Researcher: The target is a PemK/MazF family toxin from an Actinomycetes type II toxin-antitoxin system: MSSSFPKVVRRGRLYFVSDEKIIFVSNGKRTWHDTRRPVLVVSRDKVNSDESNEAIFVCPLSSGGNSSSFDVKIAAYEGGLRKKSWVRVDHCQRLLKSDLQDCLSQDGITPAAMEEVLANLAEIFLTP

The starting design is an 82-residue minibinder: HPESLAEQLERVVAENPDAEERAKEFAKVLADNPGTTLGEFKAAASEVARKLRERRGGDSGYEEIRAILAQILETYFDIPDQ

Co-folded model of the target and the binder:
């Protein structure tokens, strides 16, 4: 069943991952069942396409409302989402390409939303 | 007990006198700790910068750490230091 993959990994696209692969510091009561969560690929495509490197960077999404000034709101149906969601930019983290499951949509999120995510990521990293 | 992220980064700074080599080794620490968010990584790097200030005085430690973080952003995210 090669059509289930490999999948093309590209910045700006949303993918499902098993919830157990994602770290949320504030999710103390969350249990790891067979729940999947959308993540946004935020690493540059030079990194994403590098066959010698399995590591990529993602931001998890949550539909539970704004929780940080670094969150970026994504509209319902944008990027293949079923409901409005927030990119948790301050939870950007390393993942393996092999951890990514179904791509939600090949279109991904809008360029404007992606630009905002990258700006917030830079602010987190470079502001003292 | 296991070495914290900040202890790993502090060791990288102590063991690698060359600035370019420090940036490569910081990126390896990030790669070797798959459960680490960039926020946690940044917090650990900031702690090392504070320790360097305590030992050396001045701001050279903060400048070193910021340069390393900026290089990681450029390498993995194509975000220029501007």
């Amino acid at each position: 069943m090669s059509s289930s993959f490999p999948k093309v990994v590209r910045r700006g696209r949303l993918y499902f991952v098993s919830d157990e692969k994602i770290i949320f510091v504030s999710n103390g009561k969350r249990t790891w069942h067979d729940t999947r969560r959308p993540v946004l690929v935020v690493s540059r495509d030079k990194v994403n396409s590098d066959e010698s490197n399995e590591a990529i960077f993602v931001c998890p999404l949550s539909s539970g409302g704004n929780s940080s000034s670094f969150d970026v709101k994504i509209a319902a149906y944008e990027g293949g989402l079923r409901k409005k969601s927030w990119v948790r930019v301050d939870h950007c983290q390393r993942l393996l390409k092999s951890d990514l499951q179904d791509c939600l949509s090949q279109d991904g999120i809008t360029p404007a939303a992606m630009e905002e995510v990258l700006a917030n990521l830079a602010e987190i990293f470079l502001t003292p | 007990h296991p070495e914290s992220l900040a202890e790993q980064l502090e060791r990288v700074v102590a063991e690698n006198p060359d600035a370019e080599e420090r940036a490569k080794e910081f990126a390896k620490v990030l790669a070797d700790n798959p459960g680490t968010t960039l926020g946690e990584f940044k917090a650990a790097a900031s702690e090392v910068a504070r320790k360097l200030r305590e030992r050396r005085g001045g701001d050279s430690g903060y400048e070193e750490i910021r340069a390393i973080l900026a290089q990681i952003l450029e390498t993995y995210f194509d975000i220029p230091d501007q």

Where do they meet?

Modeller: Binder L38, F41, L69, I72 and L73, on helices 3 and 4, surround target F125. Binder F77 lies among target V42, S43, F57, C92 and L121, while binder D78 forms a salt bridge with target R44. Every structure and effect on binding here is a computational prediction, not a measurement.

Researcher: The best design so far is our reference. How is binding affected by L30M and F77N?

Modeller: Very negatively, in the prediction. No reliable pose emerges. Both residues touched target F57, L30 from helix 2. Polar asparagine probably suits F77's hydrophobic pocket poorly, though neither replacement is isolated.

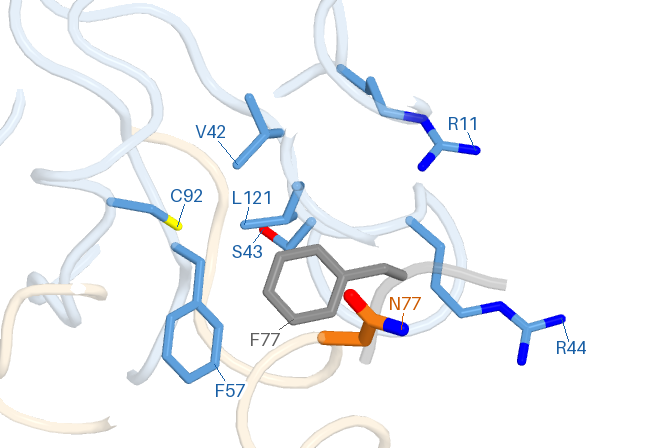
F77N overlaid on the earlier pose, old side chain gray and new orange, with target residues including V42, F57 and L121 blue. Each close-up shows one of several predicted models, with close polar atoms joined by dashes; only those that persist from model to model count as bonds in the text.

Researcher: True or false: A70L, I72H and D78E weaken binding.

Modeller: True, predicted binding is far weaker. The binder cannot be placed reliably. A70 only grazed target L126 and glutamate preserves D78's charge, so polar histidine beside target F125 is one possible cause.

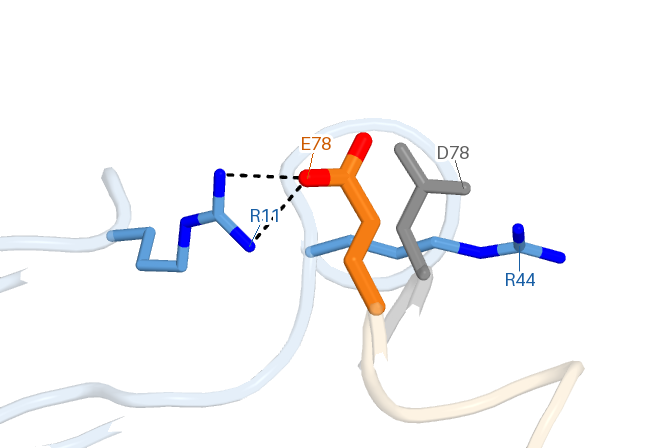
D78E beside target R11 and R44.

Researcher: What do L30F, A31E and F77A do to recognition?

Modeller: Predicted recognition suffers greatly. A31's backbone hydrogen-bonded to target R94, but the new contacts are uncertain. Alanine would leave F77's pocket largely empty, which may contribute.

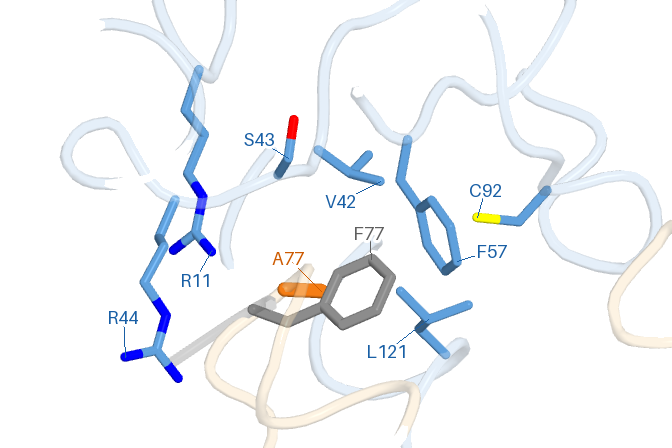
F77A among target V42, F57, C92 and L121.

Researcher: True or false: G35D, T75I and D78G change binding very little.

Modeller: True, as modelled. Positions 35 and 75 remain marginal to the interface. Loop residue 78 loses its salt bridge while binder I79 gains target A122, so the bridge seems dispensable here.

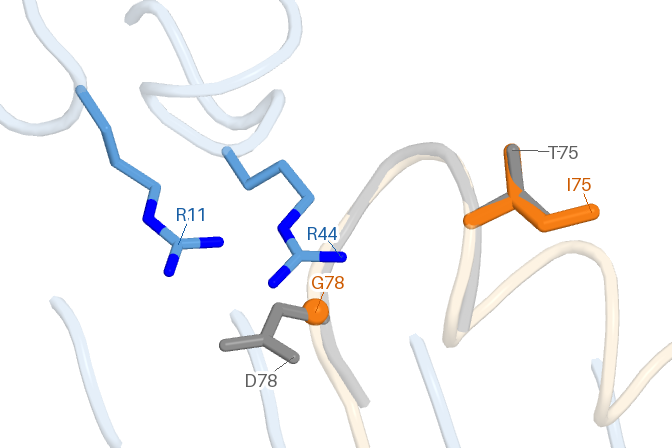
D78G and T75I near target R11 and R44.

Researcher: Are I72V and L73M bad news for binding?

Modeller: Yes, the prediction worsens. The smaller valine still meets target F125, while methionine trades target A122 for L121. Hydrophobicity is preserved, suggesting that shape matters too.

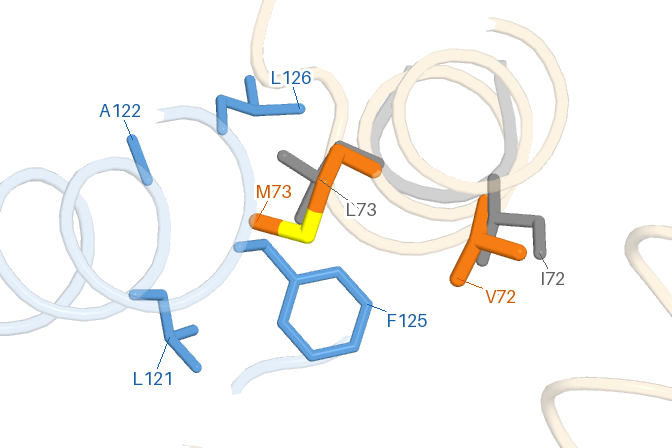
L73M and I72V with target L121, A122, F125 and L126.

Researcher: Weaker or stronger with L30I and A70L?

Modeller: Far weaker, computationally. There is no dependable pose to explain it. Altered branching beside target F57 or added bulk near target L126 could be responsible.

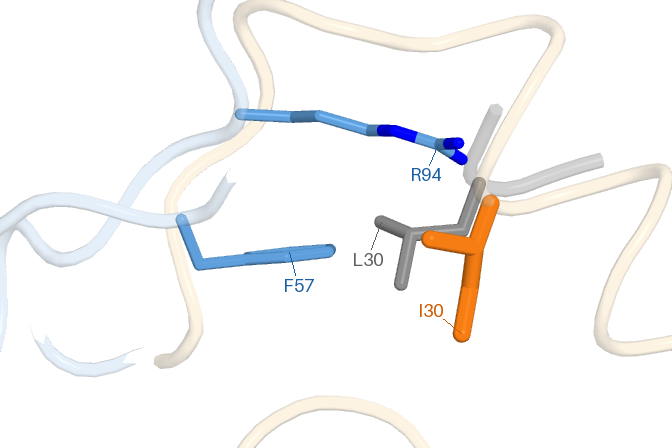
L30I near target F57 and R94.

Researcher: How is binding affected by T37S and L38F?

Modeller: Hardly at all, by prediction. Serine in the loop keeps target H91 but loses Q93. Phenylalanine retains leucine's contacts, including the backbone hydrogen bond with target C92, and adds target L121, so a ring apparently fits.

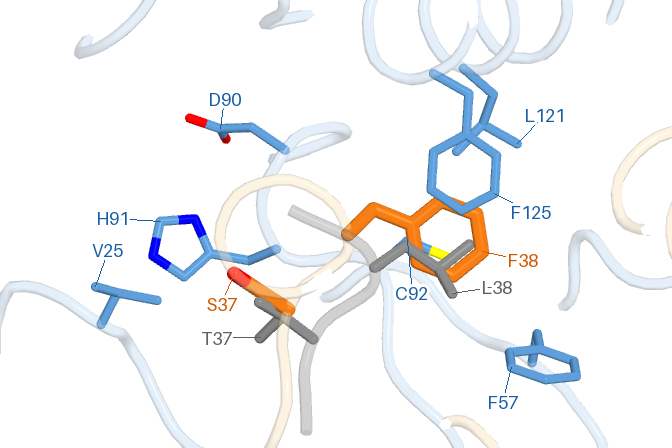
L38F and T37S with target F57, H91, C92 and F125.

Researcher: True or false: L30S, A31V and P34K weaken binding.

Modeller: False; computed binding barely shifts. Serine gives up target F57, valine rests against target R94 in place of a backbone hydrogen bond, and lysine finds no lasting partner. L30 therefore seems inessential here.

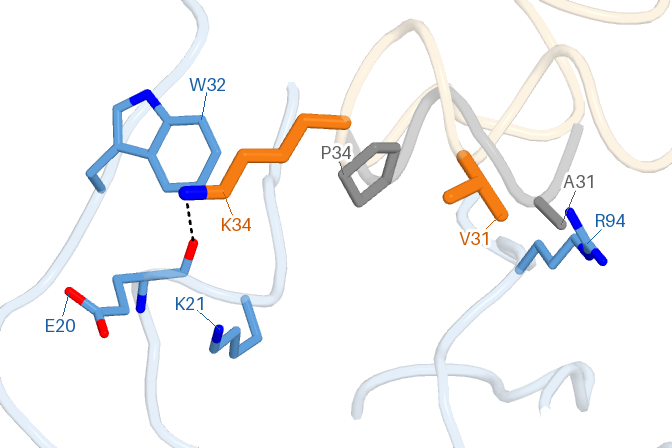
A31V and P34K near target K21, W32 and R94, with the old binder overlaid on the new pose.

Researcher: What do P34N and D78V do to recognition?

Modeller: Modelled recognition suffers. Asparagine gains a hydrogen bond to target R94, while valine forfeits the salt bridge. Since that loss was tolerated in the D78G trial, it is an incomplete explanation.

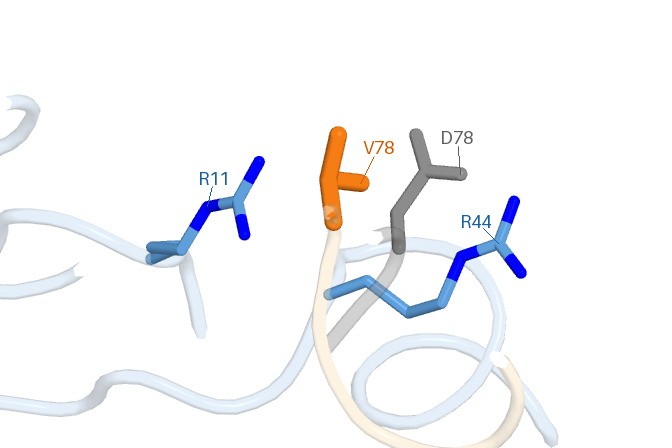
D78V beside target R11 and R44.

Researcher: True or false: N33E and L73F change binding very little.

Modeller: False; predicted binding improves, and this becomes the reference. Glutamate in the loop now brushes target R94, a plausible charge match. Phenylalanine keeps target A122, F125 and L126 and adds L121. Either replacement could be helping.

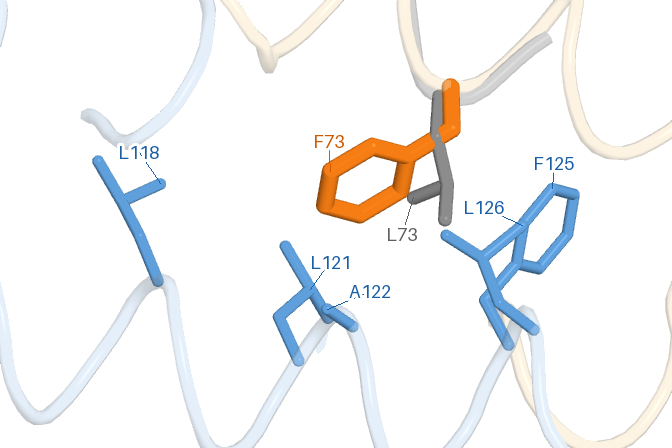
L73F among target L121, A122, F125 and L126.

Researcher: Are Y76W and F77L bad news?

Modeller: Yes, very bad for predicted binding. Tryptophan adds target A55, but leucine loses target S43 and C92, and binder I72 slips off target F125. Leucine may underfill the pocket, or tryptophan may displace helix 4.

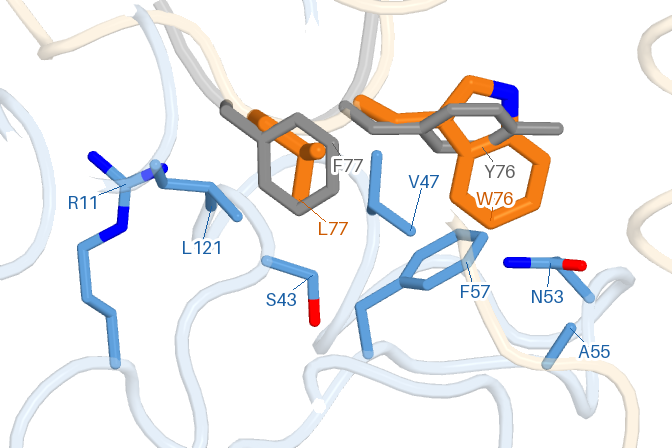
F77L and Y76W with target S43, V47, A55 and F57.

Researcher: Weaker or stronger with L38Y, F41M and P80D?

Modeller: Much weaker, as computed. No trustworthy pose results. P80 only skimmed target R11, whereas L38 and F41 pressed against target F125, where adding a hydroxyl or removing a ring might spoil the fit.

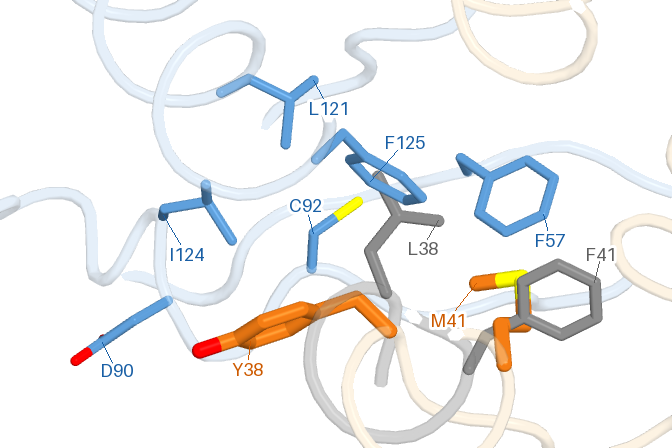
L38Y and F41M near target C92, L121 and F125.

Researcher: How is binding affected by G35D and F73L?

Modeller: Positively, in the prediction, so this becomes the reference, retaining E33. Aspartate still only grazes target I23. The restored leucine releases target L121, while binder R66 regains target L126 and binder D78 its salt bridge. Both directions at position 73 have accompanied gains, so neither side chain is clearly superior.

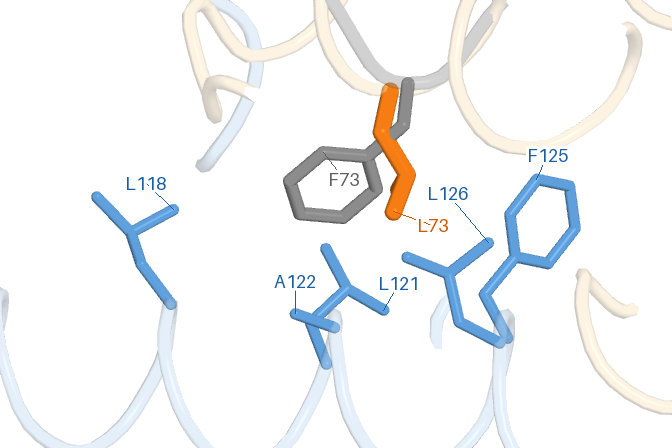
F73L among target L121, A122, F125 and L126.

Researcher: True or false: D32Q and L38Y weaken binding.

Modeller: True, expected binding is far weaker. Position 32 loses a faint contact with target R94. Tyrosine keeps target C92, L121 and F125 but loses F57. Phenylalanine was tolerated here, so burying a hydroxyl may be costly, although D32's lost charge could matter.

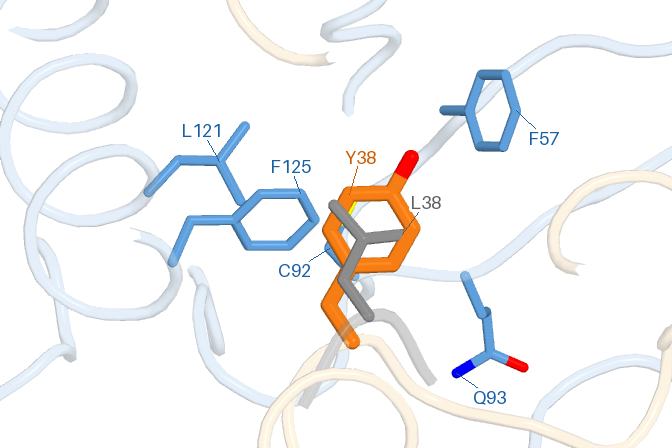
L38Y with target F57, C92, L121 and F125.

Researcher: What do A19P, G39L and R53M do to recognition?

Modeller: Predicted recognition improves, and all three enter the reference. On helix 3, leucine reaches target I124, where glycine had no stable contact. That hydrophobic pairing is a plausible cause, but positions 19 and 53, though off the interface, may act indirectly.

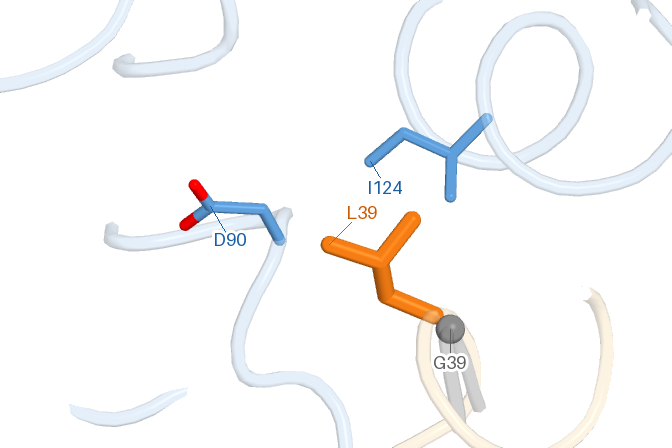
G39L beside target D90 and I124.

Researcher: True or false: L39S and K42S change binding very little.

Modeller: True, as modelled. Position 39 largely withdraws from target I124, and position 42 hydrogen-bonds to the target backbone at F125 instead of I124 and T127. New contacts, including binder S46 against target P128, may compensate.

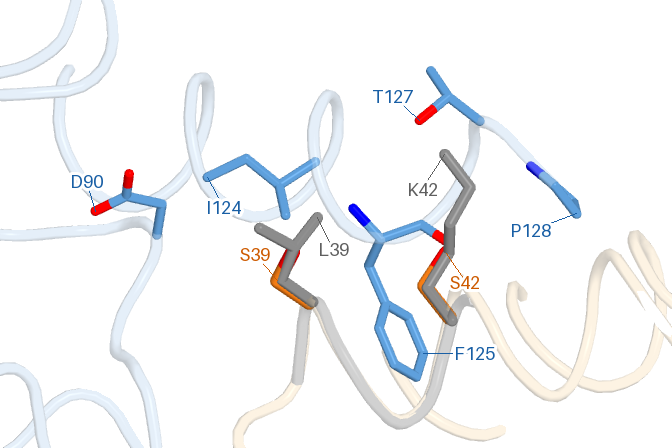
K42S and L39S with target I124, F125, T127 and P128.

Researcher: Are L30V, T37L and F41M bad news?

Modeller: Yes, predicted binding falls sharply. Valine loses target F57, leucine adds target I23, V25 and Q93, and methionine still touches target F125. These contacts do not readily explain the drop, though losing F41's ring may contribute.

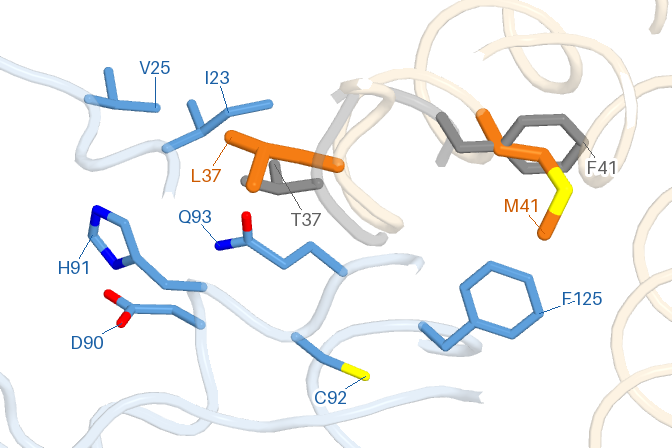
T37L and F41M with target I23, V25, H91 and F125.

Researcher: Weaker or stronger with L39K and I79S?

Modeller: Far weaker, by prediction. The binder's placement becomes uncertain. L39 covered target I124, and loop residue I79 covered target L118. Serine was tolerated at 39, so lysine's charge or the loss of I79 is the likelier problem.

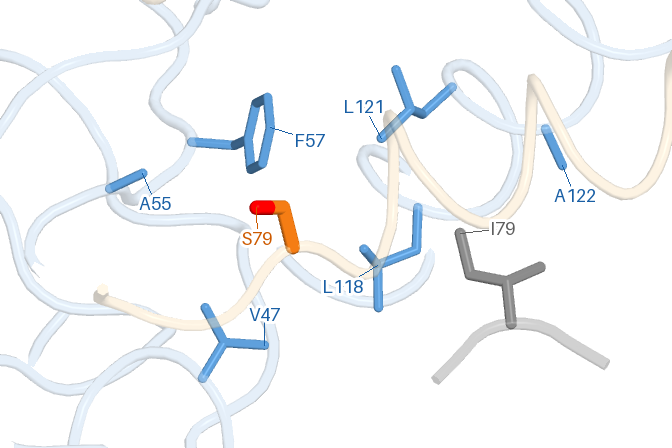
I79S overlaid on the earlier pose, near target L118, L121 and A122.

Researcher: Which design comes out best?

Modeller: The one carrying A19P, N33E, G35D, G39L and R53M. It has a confidently modelled interface and is predicted to bind far better than the start: HPESLAEQLERVVAENPDPEERAKEFAKVLADEPDTTLLEFKAAASEVARKLMERRGGDSGYEEIRAILAQILETYFDIPDQ

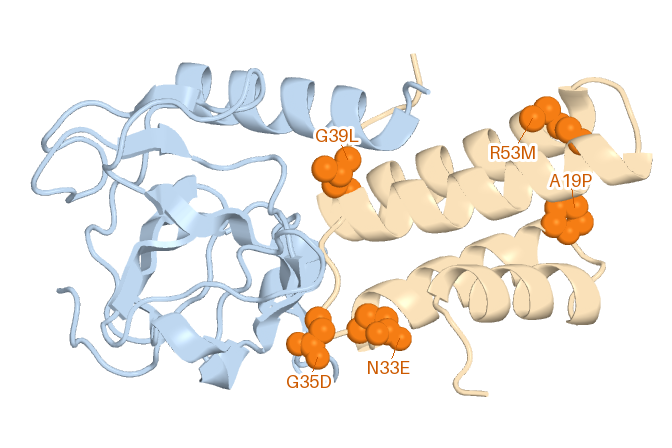
The final complex, target pale blue and binder pale orange, with side chains that differ from the start as orange spheres.

Researcher: What does this target want from a binder?

Modeller: The predictions favor close hydrophobic packing around target F125 and F57: leucine or phenylalanine at binder positions 38 and 73, with F41, L69, I72 and F77 retained. Binder L39 and I79 extend that surface to target I124 and L118, while backbone hydrogen bonds join binder 38 to target C92 and binder 76 to target R44.

Binder K42 and D78 supply polar contacts, though serine and glycine respectively are tolerated in combination with other replacements. The predictions disfavor designs with a smaller residue at 77, tyrosine at 38, methionine at 41, or polar residues at 72 or 79. Every trial combines replacements, so each of these preferences remains an inference.